Biochemist: Our target is a bacterial protein containing a Pleckstrin homology domain, and the binder is a 90-residue minibinder.

The target sequence, possibly just one domain, is: MRGSVDFDKRDQLERIQGGLVPGEELYAVYDMKGGGTGFVGLTDRRVILQDEGVVRKKRSLVSIPYSHISMLASADEGGIIRRTSDLSIVTSSGQRFDMEFRSSDKAERAYTWIIQHLR

The starting binder is: MKKEELIKKLKKLAKYFKKNYGMNLEIVKELDENDDSGEPLEIHVEYGGERAYLWLKDEEEQIEAIKDLIKNLKELEKEIIKVKKELKKQ

Modelled complex:
């Protein structure tokens, strides 16, 4: 849904849109605060991350289908209360991606969107 | 300890924290509440205007996370009590 996409920066939106498959619906593209992830795209099929690892390739896009997610959390394992602007994903292969959103509202929207595809 | 026993312990502790400190800790359930083994665990915590979320697919990780949550809740209460004692000294 082109007119309904929640996004922070147009260049990030356009980058995600250019890589979608036919029929794939984009929900949001959120800009990230530091820490190795540049932005995140949320679709009806997957999470798309820009990986900005310190010593690795710059601006790589990583695709995480929902079936590959083994953990979704706003806190470290066992943590009770953390910043509500943070989300972490661990994949079934053990990869970890940490996301710090610009606001807690966006982190909550991202969590809510992702979790409905895990249930 | 089995996952079911840990969940019961967590629920009792969650009720205690809700009553005494206003914390909302919810284990989000599917329609089938009787089958906790093999199912994902989803926990939401709301306290002091902050929220935390946890979703885990694998049972072993769920068991460890529940143990850590119980431990962390007990530690949180110790900190609350410590702060209250320090304020009374003033």
């Amino acid at each position: 849904m082109r007119g309904s996409v929640d996004f922070d920066k147009r260049d990030q939106l356009e980058r995600i849109q250019g890589g979608l498959v036919p029929g794939e619906e984009l929900y949001a593209v959120y800009d990230m605060k530091g820490g190795g992830t540049g932005f995140v795209g949320l679709t009806d099929r997957r999470v798309i991350l820009q990986d900005e690892g310190v010593v690795r390739k710059k601006r790589s896009l990583v695709s995480i289908p929902y079936s590959h997610i083994s953990m979704l959390a706003s806190a470290d394992e066992g943590g009770i209360i953390r910043r509500t602007s943070d989300l972490s994903i661990v994949t079934s292969s053990g990869q970890r991606f940490d996301m710090e959103f610009r606001s807690s509202d966006k982190a909550e929207r991202a969590y809510t969107w992702i979790i409905q595809h895990l249930r | 300890m089995k996952k079911e026993e840990l969940i019961k312990k967590l629920k009792k502790l969650a009720k205690y924290f809700k009553k005494n400190y206003g914390m909302n800790l919810e284990i989000v359930k599917e329609l089938d509440e009787n089958d906790d083994s093999g199912e994902p665990l989803e926990i939401h915590v709301e306290y002091g205007g902050e929220r935390a979320y946890l979703w885990l697919k694998d049972e072993e990780e769920q068991i460890e996370a529940i143990k850590d949550l119980i431990k962390n809740l007990k530690e949180l209460e110790k900190e609350i009590i410590k702060v209250k004692k320090e304020l009374k000294k003033q």

Where do they meet?

Structural biologist: Along the target strand from Ser70 to Ala75, which pairs with the binder's third strand. Beside it, a target helix presents Glu108, Tyr111, Ile115 and Leu118, and after it comes a loop with acidic Asp76 and Glu77 and hydrophobic Ile80 and Ile81. All structures and outcomes here are computed, not measured. Each variant is compared with the reference, the best design so far.

Biochemist: Does binding get worse or better with W55H?

Structural biologist: Much worse, the prediction says. The binder's Trp55 lies against the target's Ile69, Ser70, Met71, Leu72, Ile115 and Leu118, and its backbone hydrogen-bonds to Leu72. With histidine, the binder cannot be placed reliably. The smaller, more polar ring probably covers this hydrophobic patch poorly.

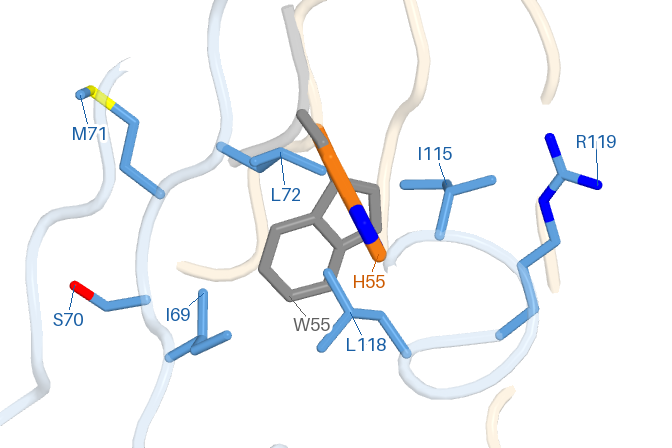
W55H on the reference pose near target Met71, Ile115 and Leu118, with the old side chain gray, the new one orange and target residues blue. In every panel, a dashed line is a polar contact in that particular model; some don't hold up in repeat predictions, and the text doesn't count them.

Biochemist: If E42Y were the only difference from the reference, would binding remain the same?

Structural biologist: No, it is predicted to fall sharply. The binder's Glu42 hydrogen-bonds to target Tyr111, touches Ile115 and forms a salt bridge with Arg119. Tyrosine adds bulk and removes the charge, which may be why no convincing complex emerges.

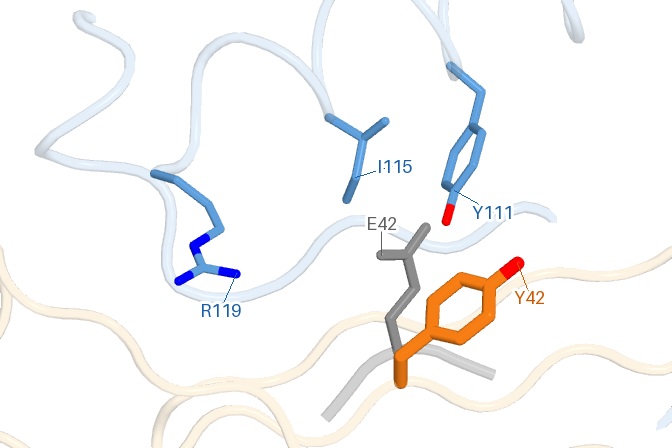
E42Y beside target Tyr111, Ile115 and Arg119.

Biochemist: Does the L73V variant still hold onto the target as well as before?

Structural biologist: No, its predicted hold is far weaker, and its placement is uncertain. Leu73, in the binder's second helix, rests against target Ile80. Valine is shorter and less suited to helices, so it could compromise both contact and fold.

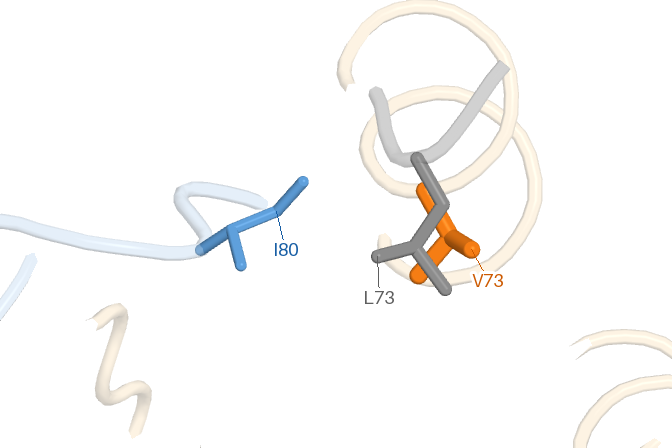
L73V on the reference pose, with target Ile80.

Biochemist: Do L54F and L56F together make this a weaker binder?

Structural biologist: Yes, weaker in the model. The binder's Leu54 only grazes target Leu72 and Ala73, whereas Phe54 sits against Ala73 and Ala75. Either residue at binder position 56 meets target Met71. But the binder's His44 loses its hydrogen bond to target Tyr111, so the larger rings may disturb the fit elsewhere. Neither mutation can be blamed individually.

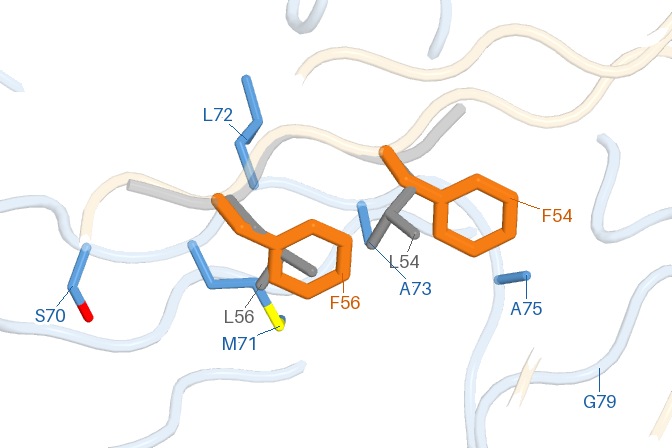
L54F and L56F along target Met71, Ala73 and Ala75.

Biochemist: Would A65D be a gain or a loss for binding?

Structural biologist: A large predicted loss, with no dependable binding arrangement. Ala65, in the binder's second helix, has no consistent target contact, so contacts don't explain it. Aspartate might destabilize the helix or be repelled by target Glu77.

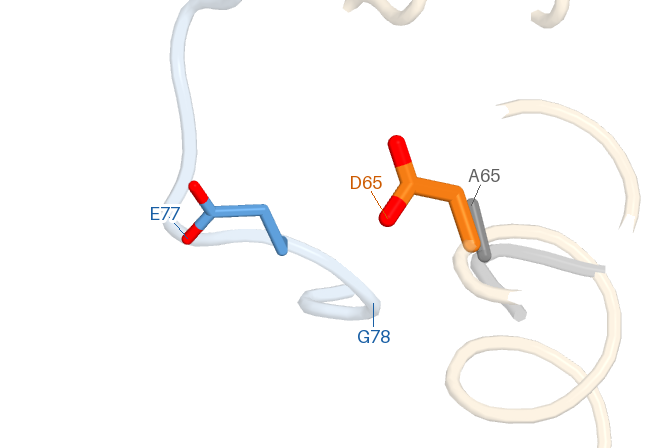
A65D on the reference pose, with target Glu77 and Gly78.

Biochemist: What are Y53R and N72E together likely to do to binding?

Structural biologist: Enhance it, by prediction, and this variant becomes the reference. On the binder's third strand, Arg53 keeps tyrosine's backbone pairing with target Ser74 and its contact with Tyr111, while a hydrogen bond to Glu108 becomes a salt bridge. In the second helix, Asn72 touches target Ile80 and bonds to the Gly78 backbone, but Glu72 finds no steady partner here.

The binder's Arg51 also gains backbone bonds to target Asp76, and its Tyr47 switches from target Ile81 to Ile80, while its Glu50 and Leu69 lose their isoleucine contacts. Charge pairing and extra backbone bonding plausibly help, but neither mutation is tested alone.

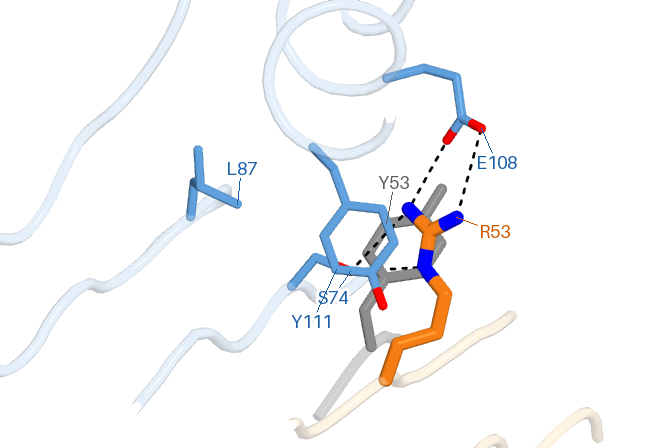
Y53R with target Ser74, Glu108 and Tyr111.

Biochemist: Is binding worse or better with R51Q?

Structural biologist: Worse, according to the model. Arg51, on the binder's third strand, forms salt bridges with target Asp76 and Glu108. Glutamine keeps the backbone bonds and hydrogen-bonds to Glu108, but cannot pair charges, which suggests that positive charge matters here. The binder's Glu42 also loses its bridge to target Arg119, and its Lys57 a bond to target Ser67.

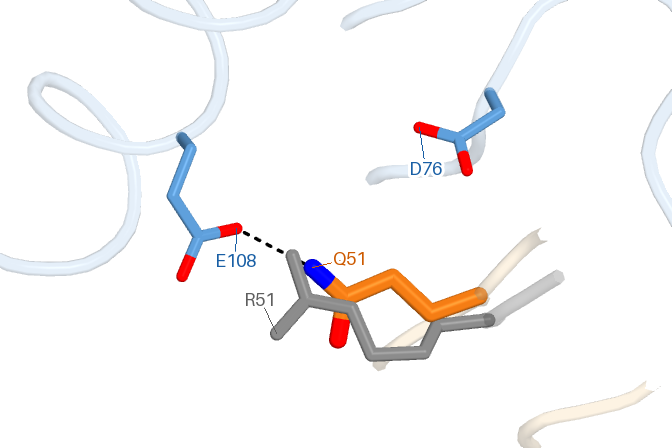
R51Q with target Asp76 and Glu108.

Biochemist: If W55Y and L56A were the only differences, would binding stay the same?

Structural biologist: No, it is expected to drop steeply, with no trustworthy docking. Tyrosine offers less surface than Trp55 to the target's hydrophobic patch, and alanine lacks the reach of Leu56 toward target Met71. Either could contribute.

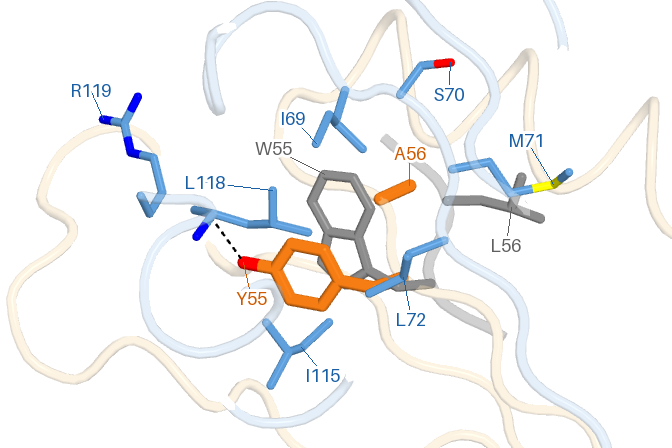
W55Y and L56A near target Met71, Ile115 and Leu118.

Biochemist: Does a variant with A52N and W55V hold on as well as the reference?

Structural biologist: No, far less well in the prediction, which settles on no clear pose. Asparagine puts a polar group where the binder's Ala52 touches target Ile81, and valine removes the broad Trp55 ring. The earlier histidine variant suggests that losing tryptophan could be enough, but the effects aren't separated here.

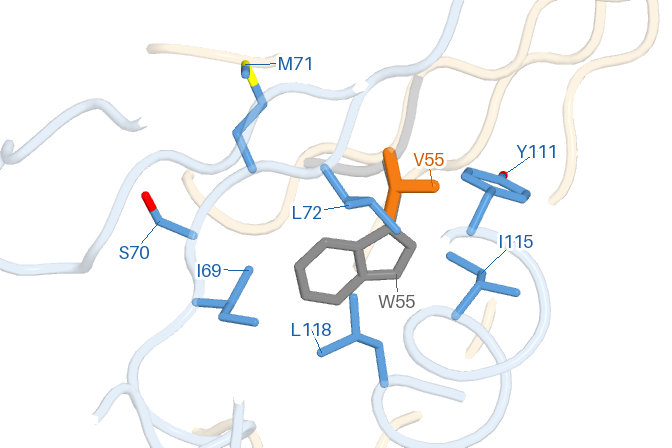
W55V on the reference pose, near target Met71, Ile115 and Leu118.

Biochemist: I wonder whether L76M makes this a weaker binder.

Structural biologist: Not weaker, just about equivalent as modelled. Leu76, in the binder's second helix, leans on target Ile80, and the similarly hydrophobic methionine does the same. The reference keeps leucine.

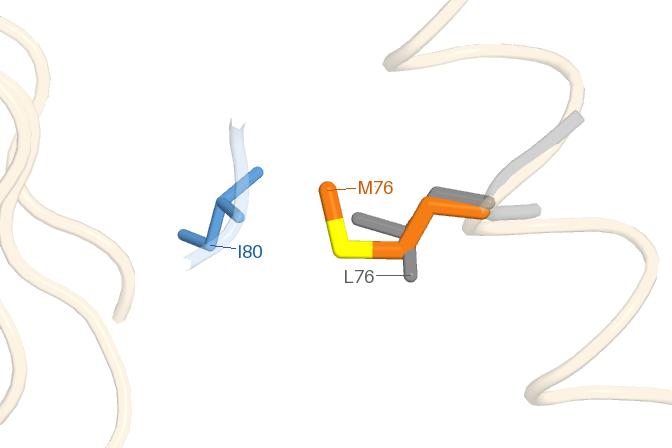
L76M beside target Ile80.

Biochemist: Would A52V be a gain or a loss?

Structural biologist: Neither, by prediction, so Ala52 stays. Valine gives up alanine's contact with target Ile81 and only brushes Ser74 and Ala75. The binder's Glu50 meanwhile gains packing and a hydrogen bond with target Ile80, perhaps compensating.

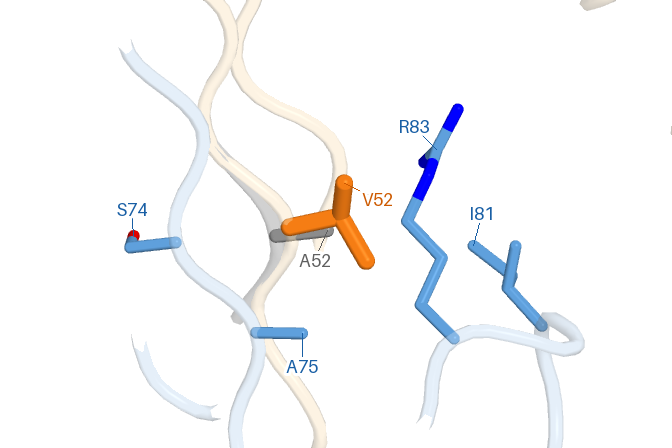
A52V with target Ser74, Ala75 and Ile81.

Biochemist: What's E50K likely to do to binding?

Structural biologist: Enhance it greatly, the model predicts. The binder's Glu50, on the third strand, lies against target Gly79 and Asp76, putting two negative charges close together. Lysine touches both residues plus Gly78, and hydrogen-bonds to the Glu77 backbone. Replacing repulsion with a charge that suits this acidic loop is the likely reason. The binder's Met23 also meets target Ile81, and its Ala52 and Leu69 meet target Arg82. Lys50 joins Arg53 and Glu72 in the reference.

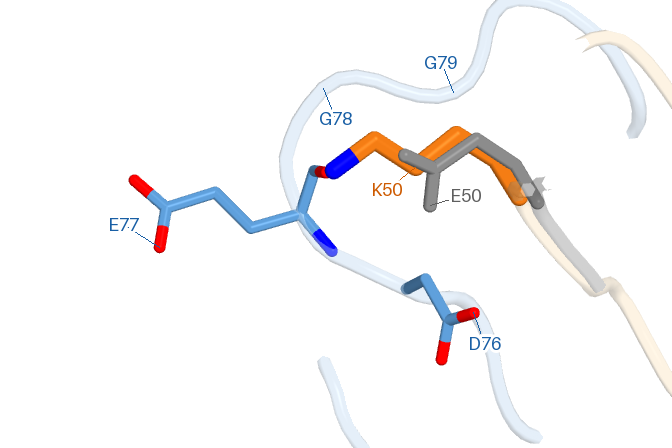
E50K beside target Asp76, Glu77, Gly78 and Gly79.

Biochemist: Does binding get worse or better with W55H plus L76F?

Structural biologist: Worse, as computed. This time His55 has a definite position, keeping the backbone bond to target Leu72 and touching Ile115 and Leu118, but it loses Ile69, Ser70 and Met71. Binder position 76 moves from target Ile81, its partner in this reference, to Ile80, and the binder's Glu42 lets go of target Tyr111 and Ile115. Reduced coverage by histidine fits the earlier results, though phenylalanine's share is unknown.

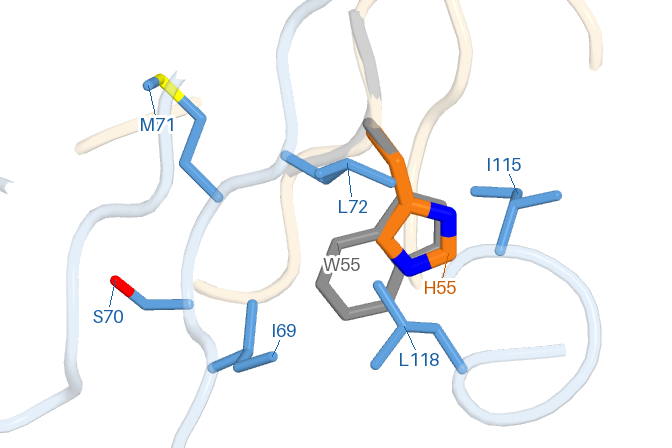
W55H with target Ile69, Met71, Leu72, Ile115 and Leu118.

Biochemist: With K29V as the only difference, would binding remain the same?

Structural biologist: No, predicted binding decreases greatly, and the complex is no longer well defined. Lys29 sits in a binder loop without any lasting target contact, so the interface offers no explanation. An effect on the binder's own fold is possible.

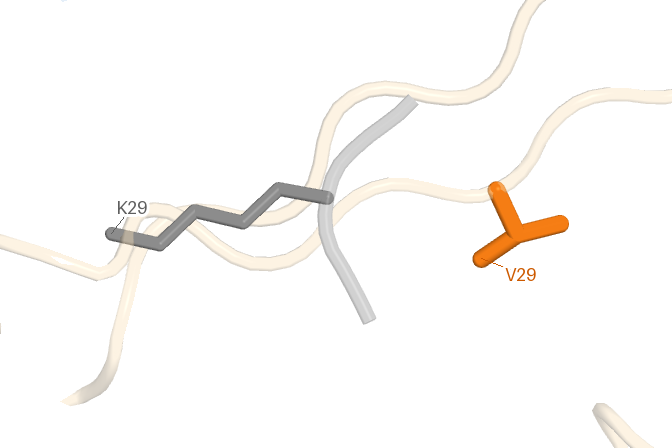
K29V on the reference pose, with no target residue close enough to draw.

Biochemist: With A52G and R53Y, does the binder hold on as well as before?

Structural biologist: No, its modelled hold is much weaker, and the pose shifts. Gly52 loses alanine's contact with target Arg82. Tyr53 still pairs with target Ser74 and touches Glu108 and Tyr111, but the salt bridge is gone, and the binder's Lys50 leaves target Asp76. Glycine may loosen the strand while tyrosine removes a charge anchor, though their shares can't be told apart.

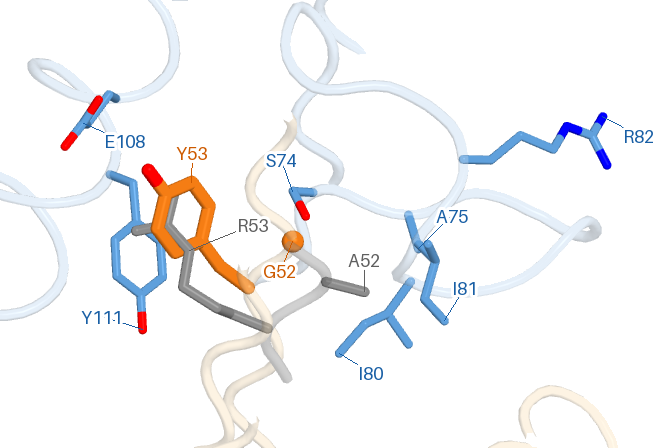
R53Y and A52G with target Ser74, Arg82, Glu108 and Tyr111.

Biochemist: Does E61I make it a weaker binder?

Structural biologist: Not weaker; the prediction is about level. Glu61, in the binder's second helix, has no regular target partner, while isoleucine reaches target Ser70 and Met71. The binder's Glu30 gains a salt bridge with target Arg119, but its Glu42 loses target Tyr111 and Ile115. These changes may cancel, and the mutation is not kept.

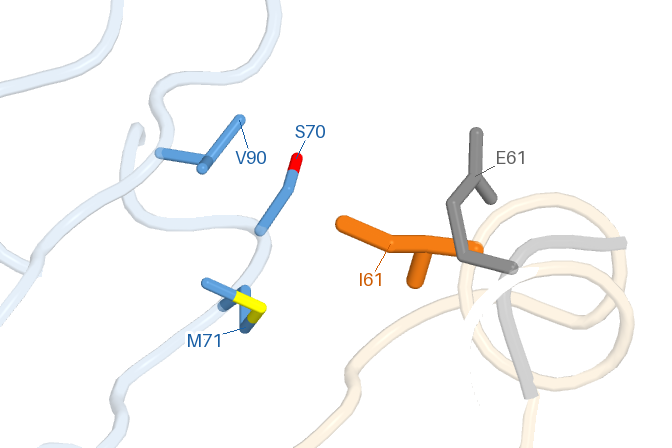
E61I near target Ser70, Met71 and Val90.

Biochemist: Which design comes out best overall?

Structural biologist: The one carrying E50K, Y53R and N72E. It is predicted to bind far better than the start, with a confidently modelled interface. In this complex, its Glu72 does touch target Ile81 and Arg82, and hydrogen-bonds to the Arg82 backbone.

Its sequence is: MKKEELIKKLKKLAKYFKKNYGMNLEIVKELDENDDSGEPLEIHVEYGGKRARLWLKDEEEQIEAIKDLIKELKELEKEIIKVKKELKKQ

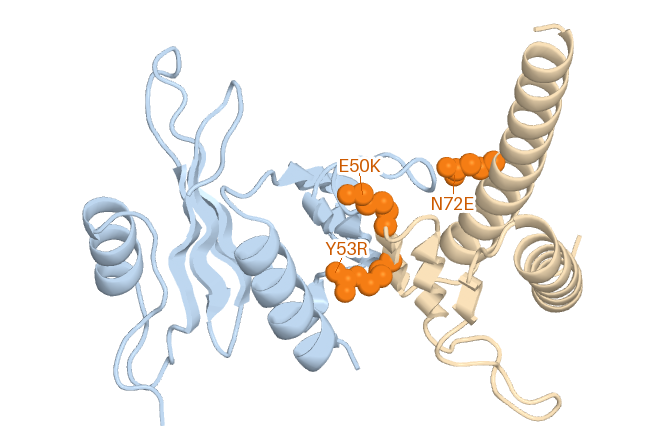
The whole final complex, with the target pale blue, the binder pale orange and side chains that differ from the start as orange spheres.

Biochemist: So what does this target want from a binder?

Structural biologist: The predictions favor a strand whose backbone pairs with target Ser70, Leu72, Ser74 and Asp76. They favor positive side chains at binder positions 50 and 51, and probably 53, facing the acidic loop and target Glu108. Binder position 55 does best with tryptophan over the hydrophobic patch, and position 42 with glutamate beside target Tyr111 and Arg119. The target's Ile80 and Ile81 suit hydrophobic partners, such as the binder's Val45, Tyr47 and either leucine or methionine at 76.

On the binder, the predictions argue against negative charge at 50, smaller residues at 55, paired phenylalanines at 54 and 56, and valine in place of Leu73. They also disfavor aspartate at 65 and valine at 29, so a position without target contacts is not necessarily free to change.